# Designing a minibinder against endoribonuclease YbeY

The target is endoribonuclease YbeY from Lactobacillales.

Target sequence: MDLEIFDETNQVSEEKIELVRKVLDYAGRYIKLPDDTEMSVTLMDNKRIHEINKQYRGVDKPTDVISFAIEETSDDDLPIILPDDEEFDVPKNIGDIMVSMDKVKEQAEYLEHSEERELGFLVVHGFLHLNGYDHMRKEDEEVMFGLQREILDAYGLKK

Starting binder, our first template: SRKYRKRGLKVYTPDGPYDLIYLVKEGEEYFLLYQNGKIKYLSEKEVEEMEEMFPELFEELRR

Co-folded model of the target and the binder:
Amino acid sequence: MDLEIFDETNQVSEEKIELVRKVLDYAGRYIKLPDDTEMSVTLMDNKRIHEINKQYRGVDKPTDVISFAIEETSDDDLPIILPDDEEFDVPKNIGDIMVSMDKVKEQAEYLEHSEERELGFLVVHGFLHLNGYDHMRKEDEEVMFGLQREILDAYGLKK
Amino acid sequence: SRKYRKRGLKVYTPDGPYDLIYLVKEGEEYFLLYQNGKIKYLSEKEVEEMEEMFPELFEELRR
Repeated sequence: MDLEIFDETNQVSEEKIELVRKVLDYAGRYIKLPDDTEMSVTLMDNKRIHEINKQYRGVDKPTDVISFAIEETSDDDLPIILPDDEEFDVPKNIGDIMVSMDKVKEQAEYLEHSEERELGFLVVHGFLHLNGYDHMRKEDEEVMFGLQREILDAYGLKK
Repeated sequence: SRKYRKRGLKVYTPDGPYDLIYLVKEGEEYFLLYQNGKIKYLSEKEVEEMEEMFPELFEELRR
């Protein structure tokens, strides 16, 4: 997976950045994503995620995570018979995840968890949204949270 | 009549169903179109910020 990680705060430890990379690489292999799948994670503060939430959703408050899933419509409409190894296989960008590190810290304290566990939970949750998982219906919730738990447990991020 | 190019974004937060937002290019201008029909025109600065976050969307809309 081609994962770009941006730290807009310039204060996130290398350990936490590596955690995001490793857990999402693992999650991609777990659900068998193509190796050339593209996505990004941006780590930011409450002020910045608040601005983004207001700008794009019209909600005037911060949140812990926002996931922007890209809708692919044109390439999915036609089954194309391609010659083997042609350059028509453009890597798929599935979207972007934005995380408030202020919320990670606050929620880790409130829930009595490590910041690593909280960060891992939020990025895996957003990652599953980018891959079309939803938790609005009970059946979908059971699939998504079950998969999220399996990924976190298999990687080794427990409470 | 005009041709529009658009790309959809599903925007997820923990607090409910996702919002479906379309980035729409009309001529040289950009706006966001929401499922409820609401339109938000983007300033030049907002377009630059959004392009930095989602360069792929803008590349596709400009083709």

Every structure and every change in binding described here is computed, not measured.

## 1. G8S and Y34L

Binder G8, in strand 1, pairs backbone to backbone with target E71. Binder Y34, in strand 3, rests on target Y56 and hydrogen-bonds to its backbone. Do G8S and Y34L tighten or loosen the modelled complex?

Prediction: They loosen it.

S8 only grazes target E71, and L34 still meets target Y56 but has no hydroxyl to bond with. The missing hydrogen bonds probably matter, though either edit could be responsible. The template stays.

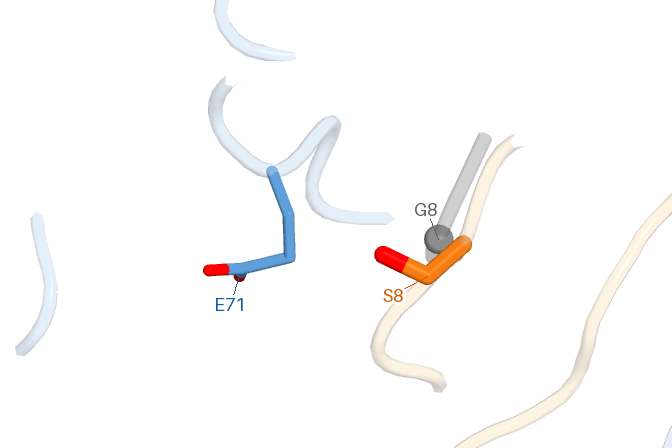
G8S beside target E71, with the old side chain gray, the new one orange and target residues blue. In every panel, a dashed line is a polar contact in that particular model; the text counts only contacts that most of the models share.

## 2. V11F and G16M

V11, in binder strand 1, lies against target R57 and F68, while loop residue G16 brushes target M136. Does binding rise after V11F and G16M?

Prediction: No, it falls sharply.

The variant cannot be placed reliably on the target. Phenylalanine may be too bulky for the valine's site, but there are no dependable contacts to check.

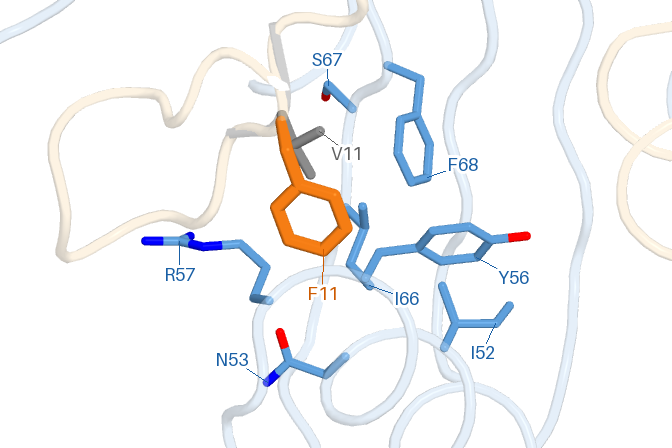
V11F among target residues including Y56, R57 and F68.

## 3. M50Y and E56T

M50, in binder helix 1, touches target Y56. Binder E56, in helix 2, hydrogen-bonds to target N93 near the like-charged target E38. Pick the word for binding with M50Y and E56T: stronger or weaker?

Prediction: Much weaker.

No trustworthy arrangement emerges, so contacts cannot explain the loss. Removing an apparent charge repulsion is not enough to carry this pair.

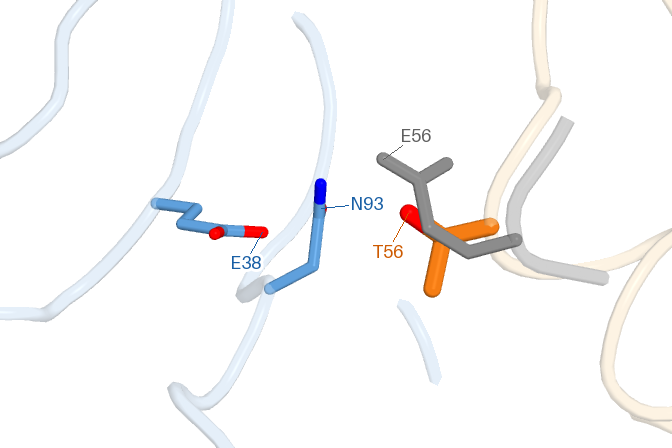
E56T near target E38 and N93, with the variant laid onto the template's pose.

## 4. V11I, P17D and E46Q

Binder V11 contacts target R57 and F68, loop residue P17 meets target M136, and E46 in helix 1 skims target Q55. Weaker or stronger: the binder with V11I, P17D and E46Q?

Prediction: Weaker.

I11 adds target Y56, D17 keeps target M136, and Q46 settles against target Q55. Yet binder L9, T13 and I21 lose packing, suggesting that local gains disturb the surrounding fit.

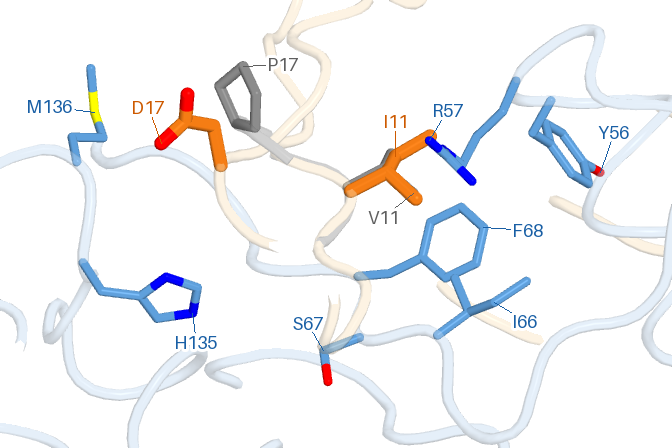
V11I and P17D with target residues including Y56, R57, F68 and M136.

## 5. G8N and M50I

Binder G8 bonds to the backbone of target E71, and binder M50 leans on target Y56. Are G8N and M50I likely to hurt the interaction?

Prediction: Yes, badly.

The binder's position becomes uncertain, leaving the cause open. Glycine's small size or methionine's flexible, unbranched chain may be hard to replace.

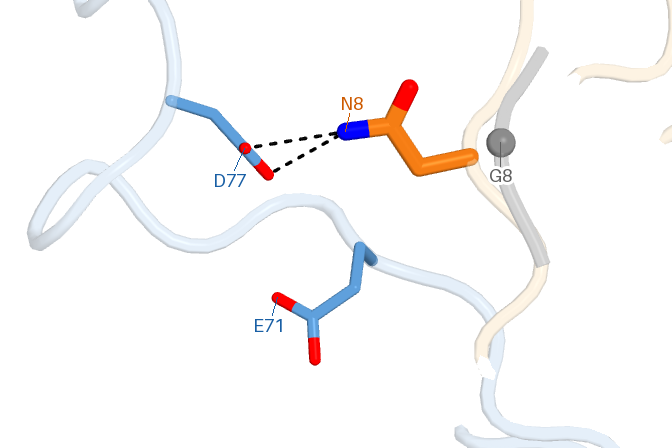
G8N near target E71 and D77.

## 6. G8R, T13Y and E46Q

Binder G8 pairs with target E71, and binder E46 grazes target Q55. Binder loop residue T13 hydrogen-bonds to target R57 and touches target I66. Do G8R, T13Y and E46Q tighten or loosen the modelled complex?

Prediction: They loosen it.

R8 keeps the backbone bond and adds a salt bridge to target E71. However, Y13 loses the hydrogen bond, and binder L9, V11 and P17 lose packing, which may outweigh the new charge pair.

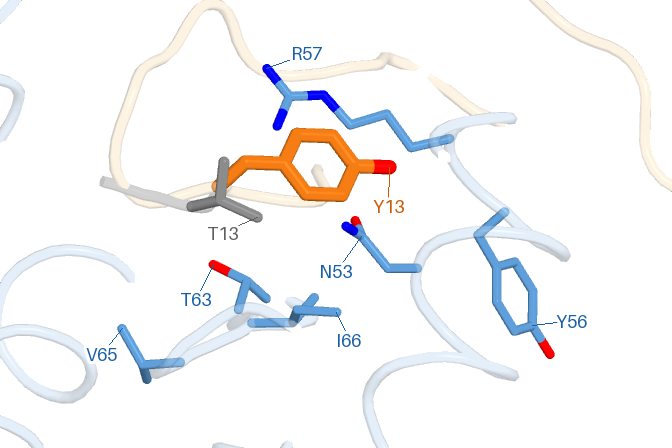
T13Y with target residues including R57, V65 and I66.

## 7. F54Y and L57M

F54, between the binder's helices, nestles against target F68, D96 and M98. Binder L57, in helix 2, just reaches target I70. Does binding rise after F54Y and L57M?

Prediction: No, it drops steeply.

The model finds no convincing placement. One possible cause is the cost of burying tyrosine's hydroxyl in a largely nonpolar site.

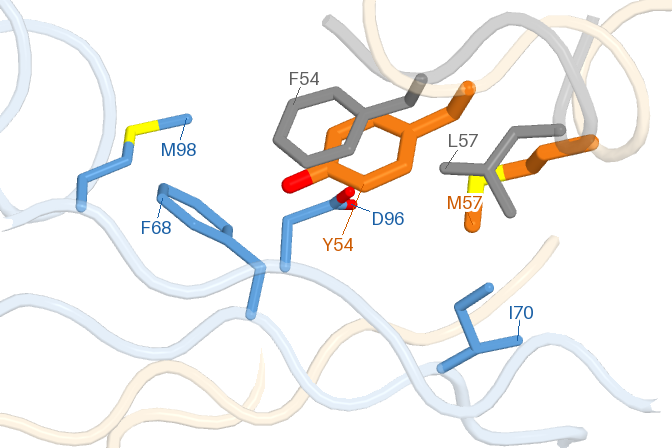
F54Y and L57M beside target F68, I70, D96 and M98.

## 8. P14R and M53F

Binder loop residue P14 touches target V65, and M53 in binder helix 1 contacts target Y56 and M98. Which word fits binding with P14R and M53F: stronger or weaker?

Prediction: Stronger.

R14 forms a salt bridge with target D64 and lies against target F121. F53 sits on target I52 and M98. Arginine's reach and the ring's nonpolar surface could each help, offsetting binder T13's lost hydrogen bond to target R57. Both edits enter the template.

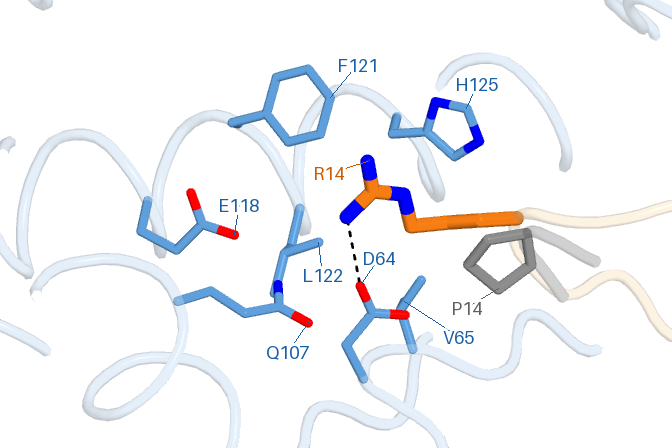
P14R among target residues including D64, V65 and F121.

## 9. G16E and L33E

Binder G16 now brushes target H135, while L33, in binder strand 3, has no lasting target contact. Weaker or stronger: the binder with G16E and L33E?

Prediction: Stronger.

Neither glutamate engages the target steadily, so the contacts do not explain the gain. Both edits are carried forward.

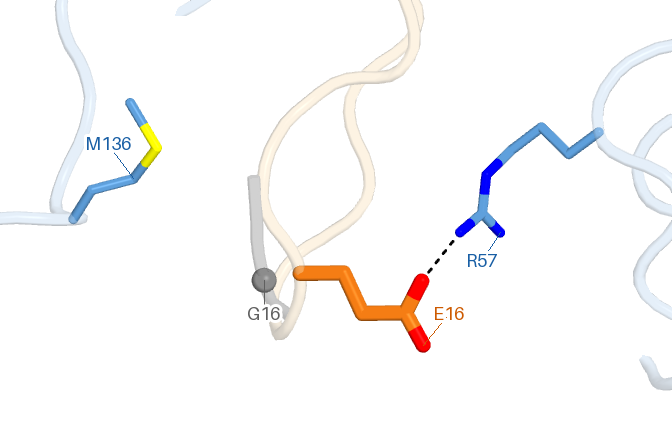
G16E with target R57 and M136.

## 10. V11I, Y34W and E56R

Binder V11 touches target R57 and F68, binder Y34 bonds to target Y56's backbone, and binder E56 bonds to target N93 near target E38. Are V11I, Y34W and E56R likely to hurt the interaction?

Prediction: Yes, they likely do.

I11 adds target Y56, W34 keeps the backbone bond, and R56 forms salt bridges with target D2, E4 and E38. But binder K40 loses its hydrogen bonds to target Q55, perhaps displaced by the larger tryptophan. The template is unchanged.

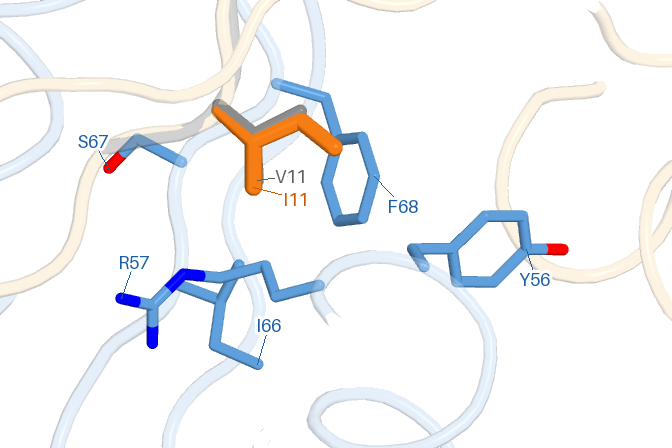
V11I with target residues including Y56, R57 and F68.

## 11. R7K, K40Q and E46F

R7, in binder strand 1, touches target T73. K40, in binder strand 4, hydrogen-bonds to the side chain and backbone of target Q55, which binder E46 also contacts. Do R7K, K40Q and E46F tighten or loosen the modelled complex?

Prediction: They loosen it.

K7 and Q40 hardly reach the target. F46 covers target Q55 and Y56, but binder L32 loses the latter. The added ring apparently cannot make up for the lost contacts.

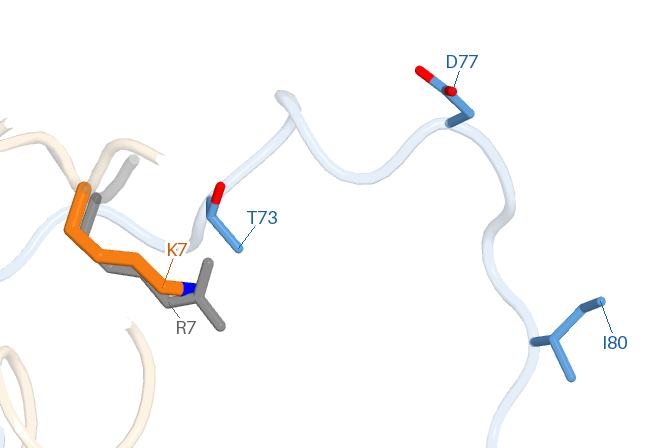
R7K near target T73, D77 and I80.

## 12. Y12S and K40S

Y12, in binder strand 1, pairs with the backbone of target S67 and lies against target A69 and H129. Binder K40 holds target Q55. Does binding rise after Y12S and K40S?

Prediction: No, it falls a long way.

S12 keeps the backbone pairing and target H129 but loses target A69, and S40 makes no steady contact. Serine is probably too short at one or both sites.

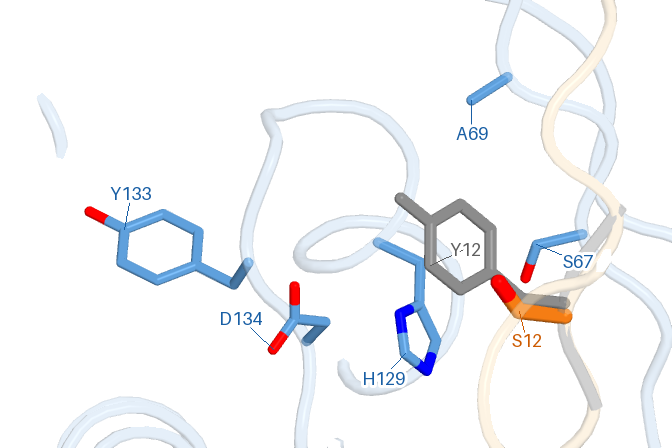
Y12S with target residues including S67, A69 and H129.

## 13. K6R, D19Q and E26K

K6, in binder strand 1, skims target D77. In binder strand 2, D19 forms a salt bridge with target R57, and E26 has no steady target partner. Pick the word for binding with K6R, D19Q and E26K: stronger or weaker?

Prediction: Stronger.

R6 forms a salt bridge with target D77, and binder R7 gains a hydrogen bond to target T73. Q19 now holds target R57 by hydrogen bonding and packing, while K26 stays unengaged. A better grip on the target's acidic loop is plausible, though no edit is isolated. All three join the template.

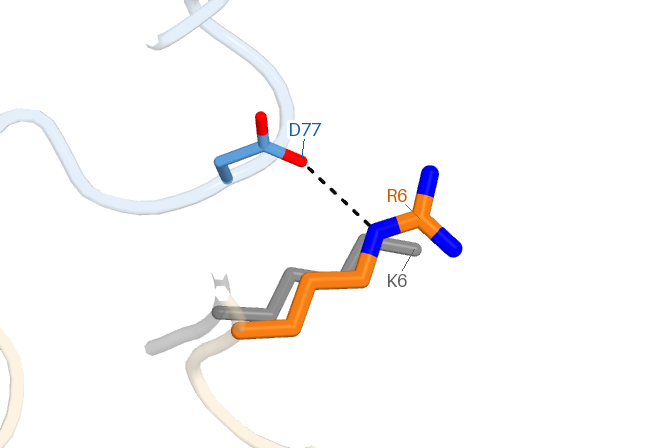
K6R beside target D77.

## 14. I21M and Y34M

Binder I21, in strand 2, and binder Y34 both press on target Y56, with Y34 also bonding to its backbone. Weaker or stronger: the binder with I21M and Y34M?

Prediction: Far weaker.

M21 keeps its contact, but M34 disengages, and binder R5, R6 and R7 lose interactions with the target's acidic loop. As with Y34L, giving up tyrosine's ring and hydroxyl may be costly.

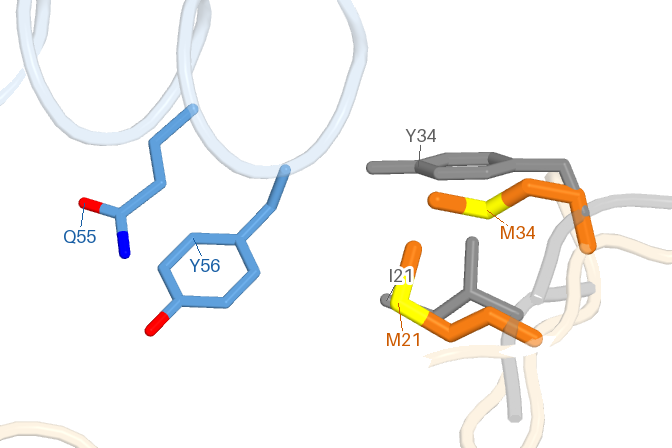
Y34M and I21M beside target Q55 and Y56.

## 15. R6H, Y12M and E16D

In this template, binder R6 and E16 form salt bridges with target D77 and R57, respectively. Binder Y12 covers target S67, A69 and H129. Are R6H, Y12M and E16D likely to hurt the interaction?

Prediction: Yes, severely.

D16 retains its salt bridge, but H6 trades one for a hydrogen bond. M12, like S12 earlier, loses target A69. Both the positive charge and the aromatic ring may matter.

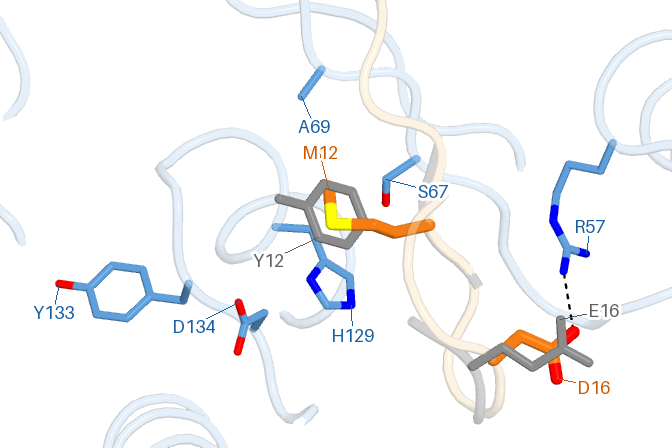
Y12M and E16D with target residues including R57, A69 and H129.

## 16. F53M and E56R

Binder F53 rests on target I52 and M98, and binder E56 bonds to target N93. Do F53M and E56R tighten or loosen the modelled complex?

Prediction: They loosen it greatly.

M53 keeps both partners and adds target Y56. R56 pairs with target D2 and E38 but drops the hydrogen bond to target N93. That loss, along with lost loop interactions at binder R5, R6 and R7, may outweigh the gains.

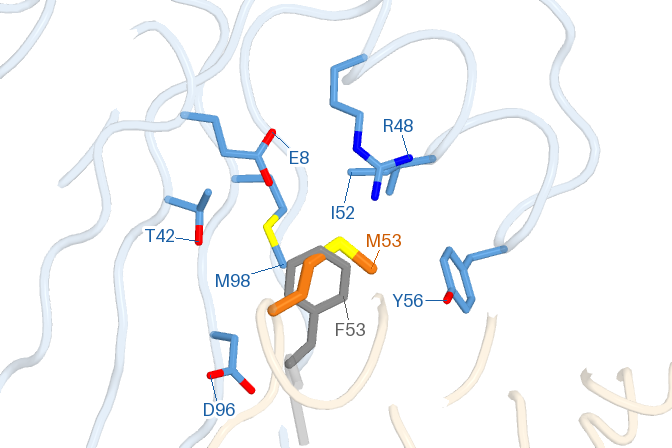
F53M with target residues including I52, Y56 and M98.

## 17. R6K, F53I and E56R

Binder R6 pairs with target D77, binder F53 meets target I52 and M98, and binder E56 bonds to target N93. Does binding rise after R6K, F53I and E56R?

Prediction: No, it falls sharply.

K6 loses target D77, while I53 keeps the ring's partners. R56 again exchanges its hydrogen bond for salt bridges. Lysine's failure to hold the aspartate suggests that arginine's shape matters as well as its charge.

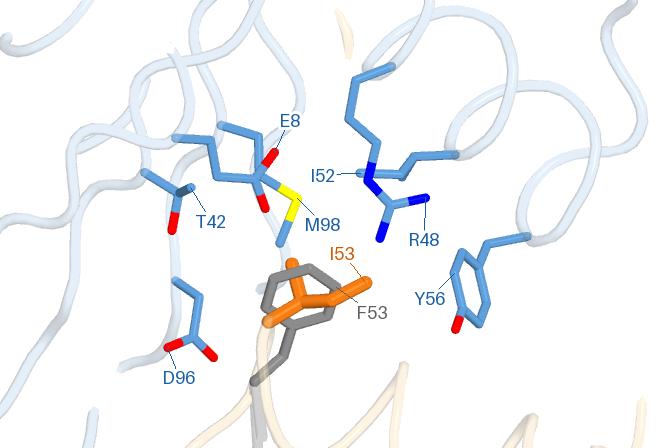
F53I with target residues including I52 and M98.

## What does this target want from a binder?

The best design is variant 13, predicted to bind far better than the start. It carries K6R, P14R, G16E, D19Q, E26K, L33E and M53F.

Final sequence: SRKYRRRGLKVYTRDEPYQLIYLVKKGEEYFLEYQNGKIKYLSEKEVEEMEEFFPELFEELRR

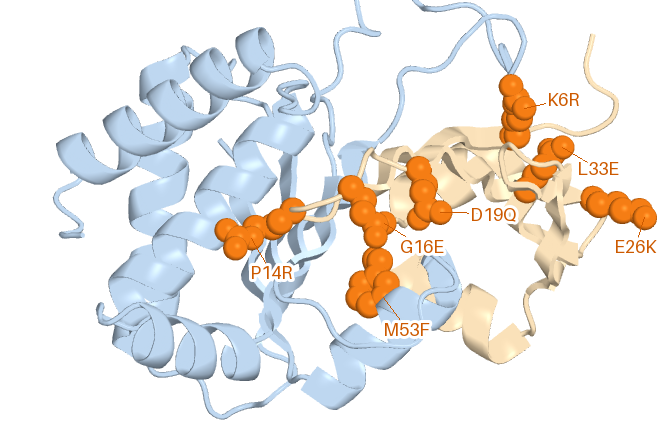
The final complex, with the target pale blue, the binder pale orange and side chains that differ from the start as orange spheres.

Every variant combines edits, so preferences at single positions are inferences. The predictions favor a binder strand whose G8, K10 and Y12 pair with the backbone of target E71, A69 and S67, with glycine kept at 8, compact valine at 11 and tyrosine at 12. They also favor surrounding target Y56 with binder I21, L32, Y34 and M50, while binder Y34 and K40 hydrogen-bond to target Y56 and Q55.

Around this core, they favor arginines at binder 6 and 14 to reach target D77 and D64, and polar partners at binder 16 and 19 for target R57. Phenylalanines at binder 53 and 54 suit the nonpolar patch of target I52, M98 and F68.

The predictions argue against enlarging binder 8 or 11, shortening binder 40, or replacing binder Y12, Y34 or M50. They also caution against chasing salt bridges alone: every variant with E56R gains them, yet each is predicted to bind more weakly than its template.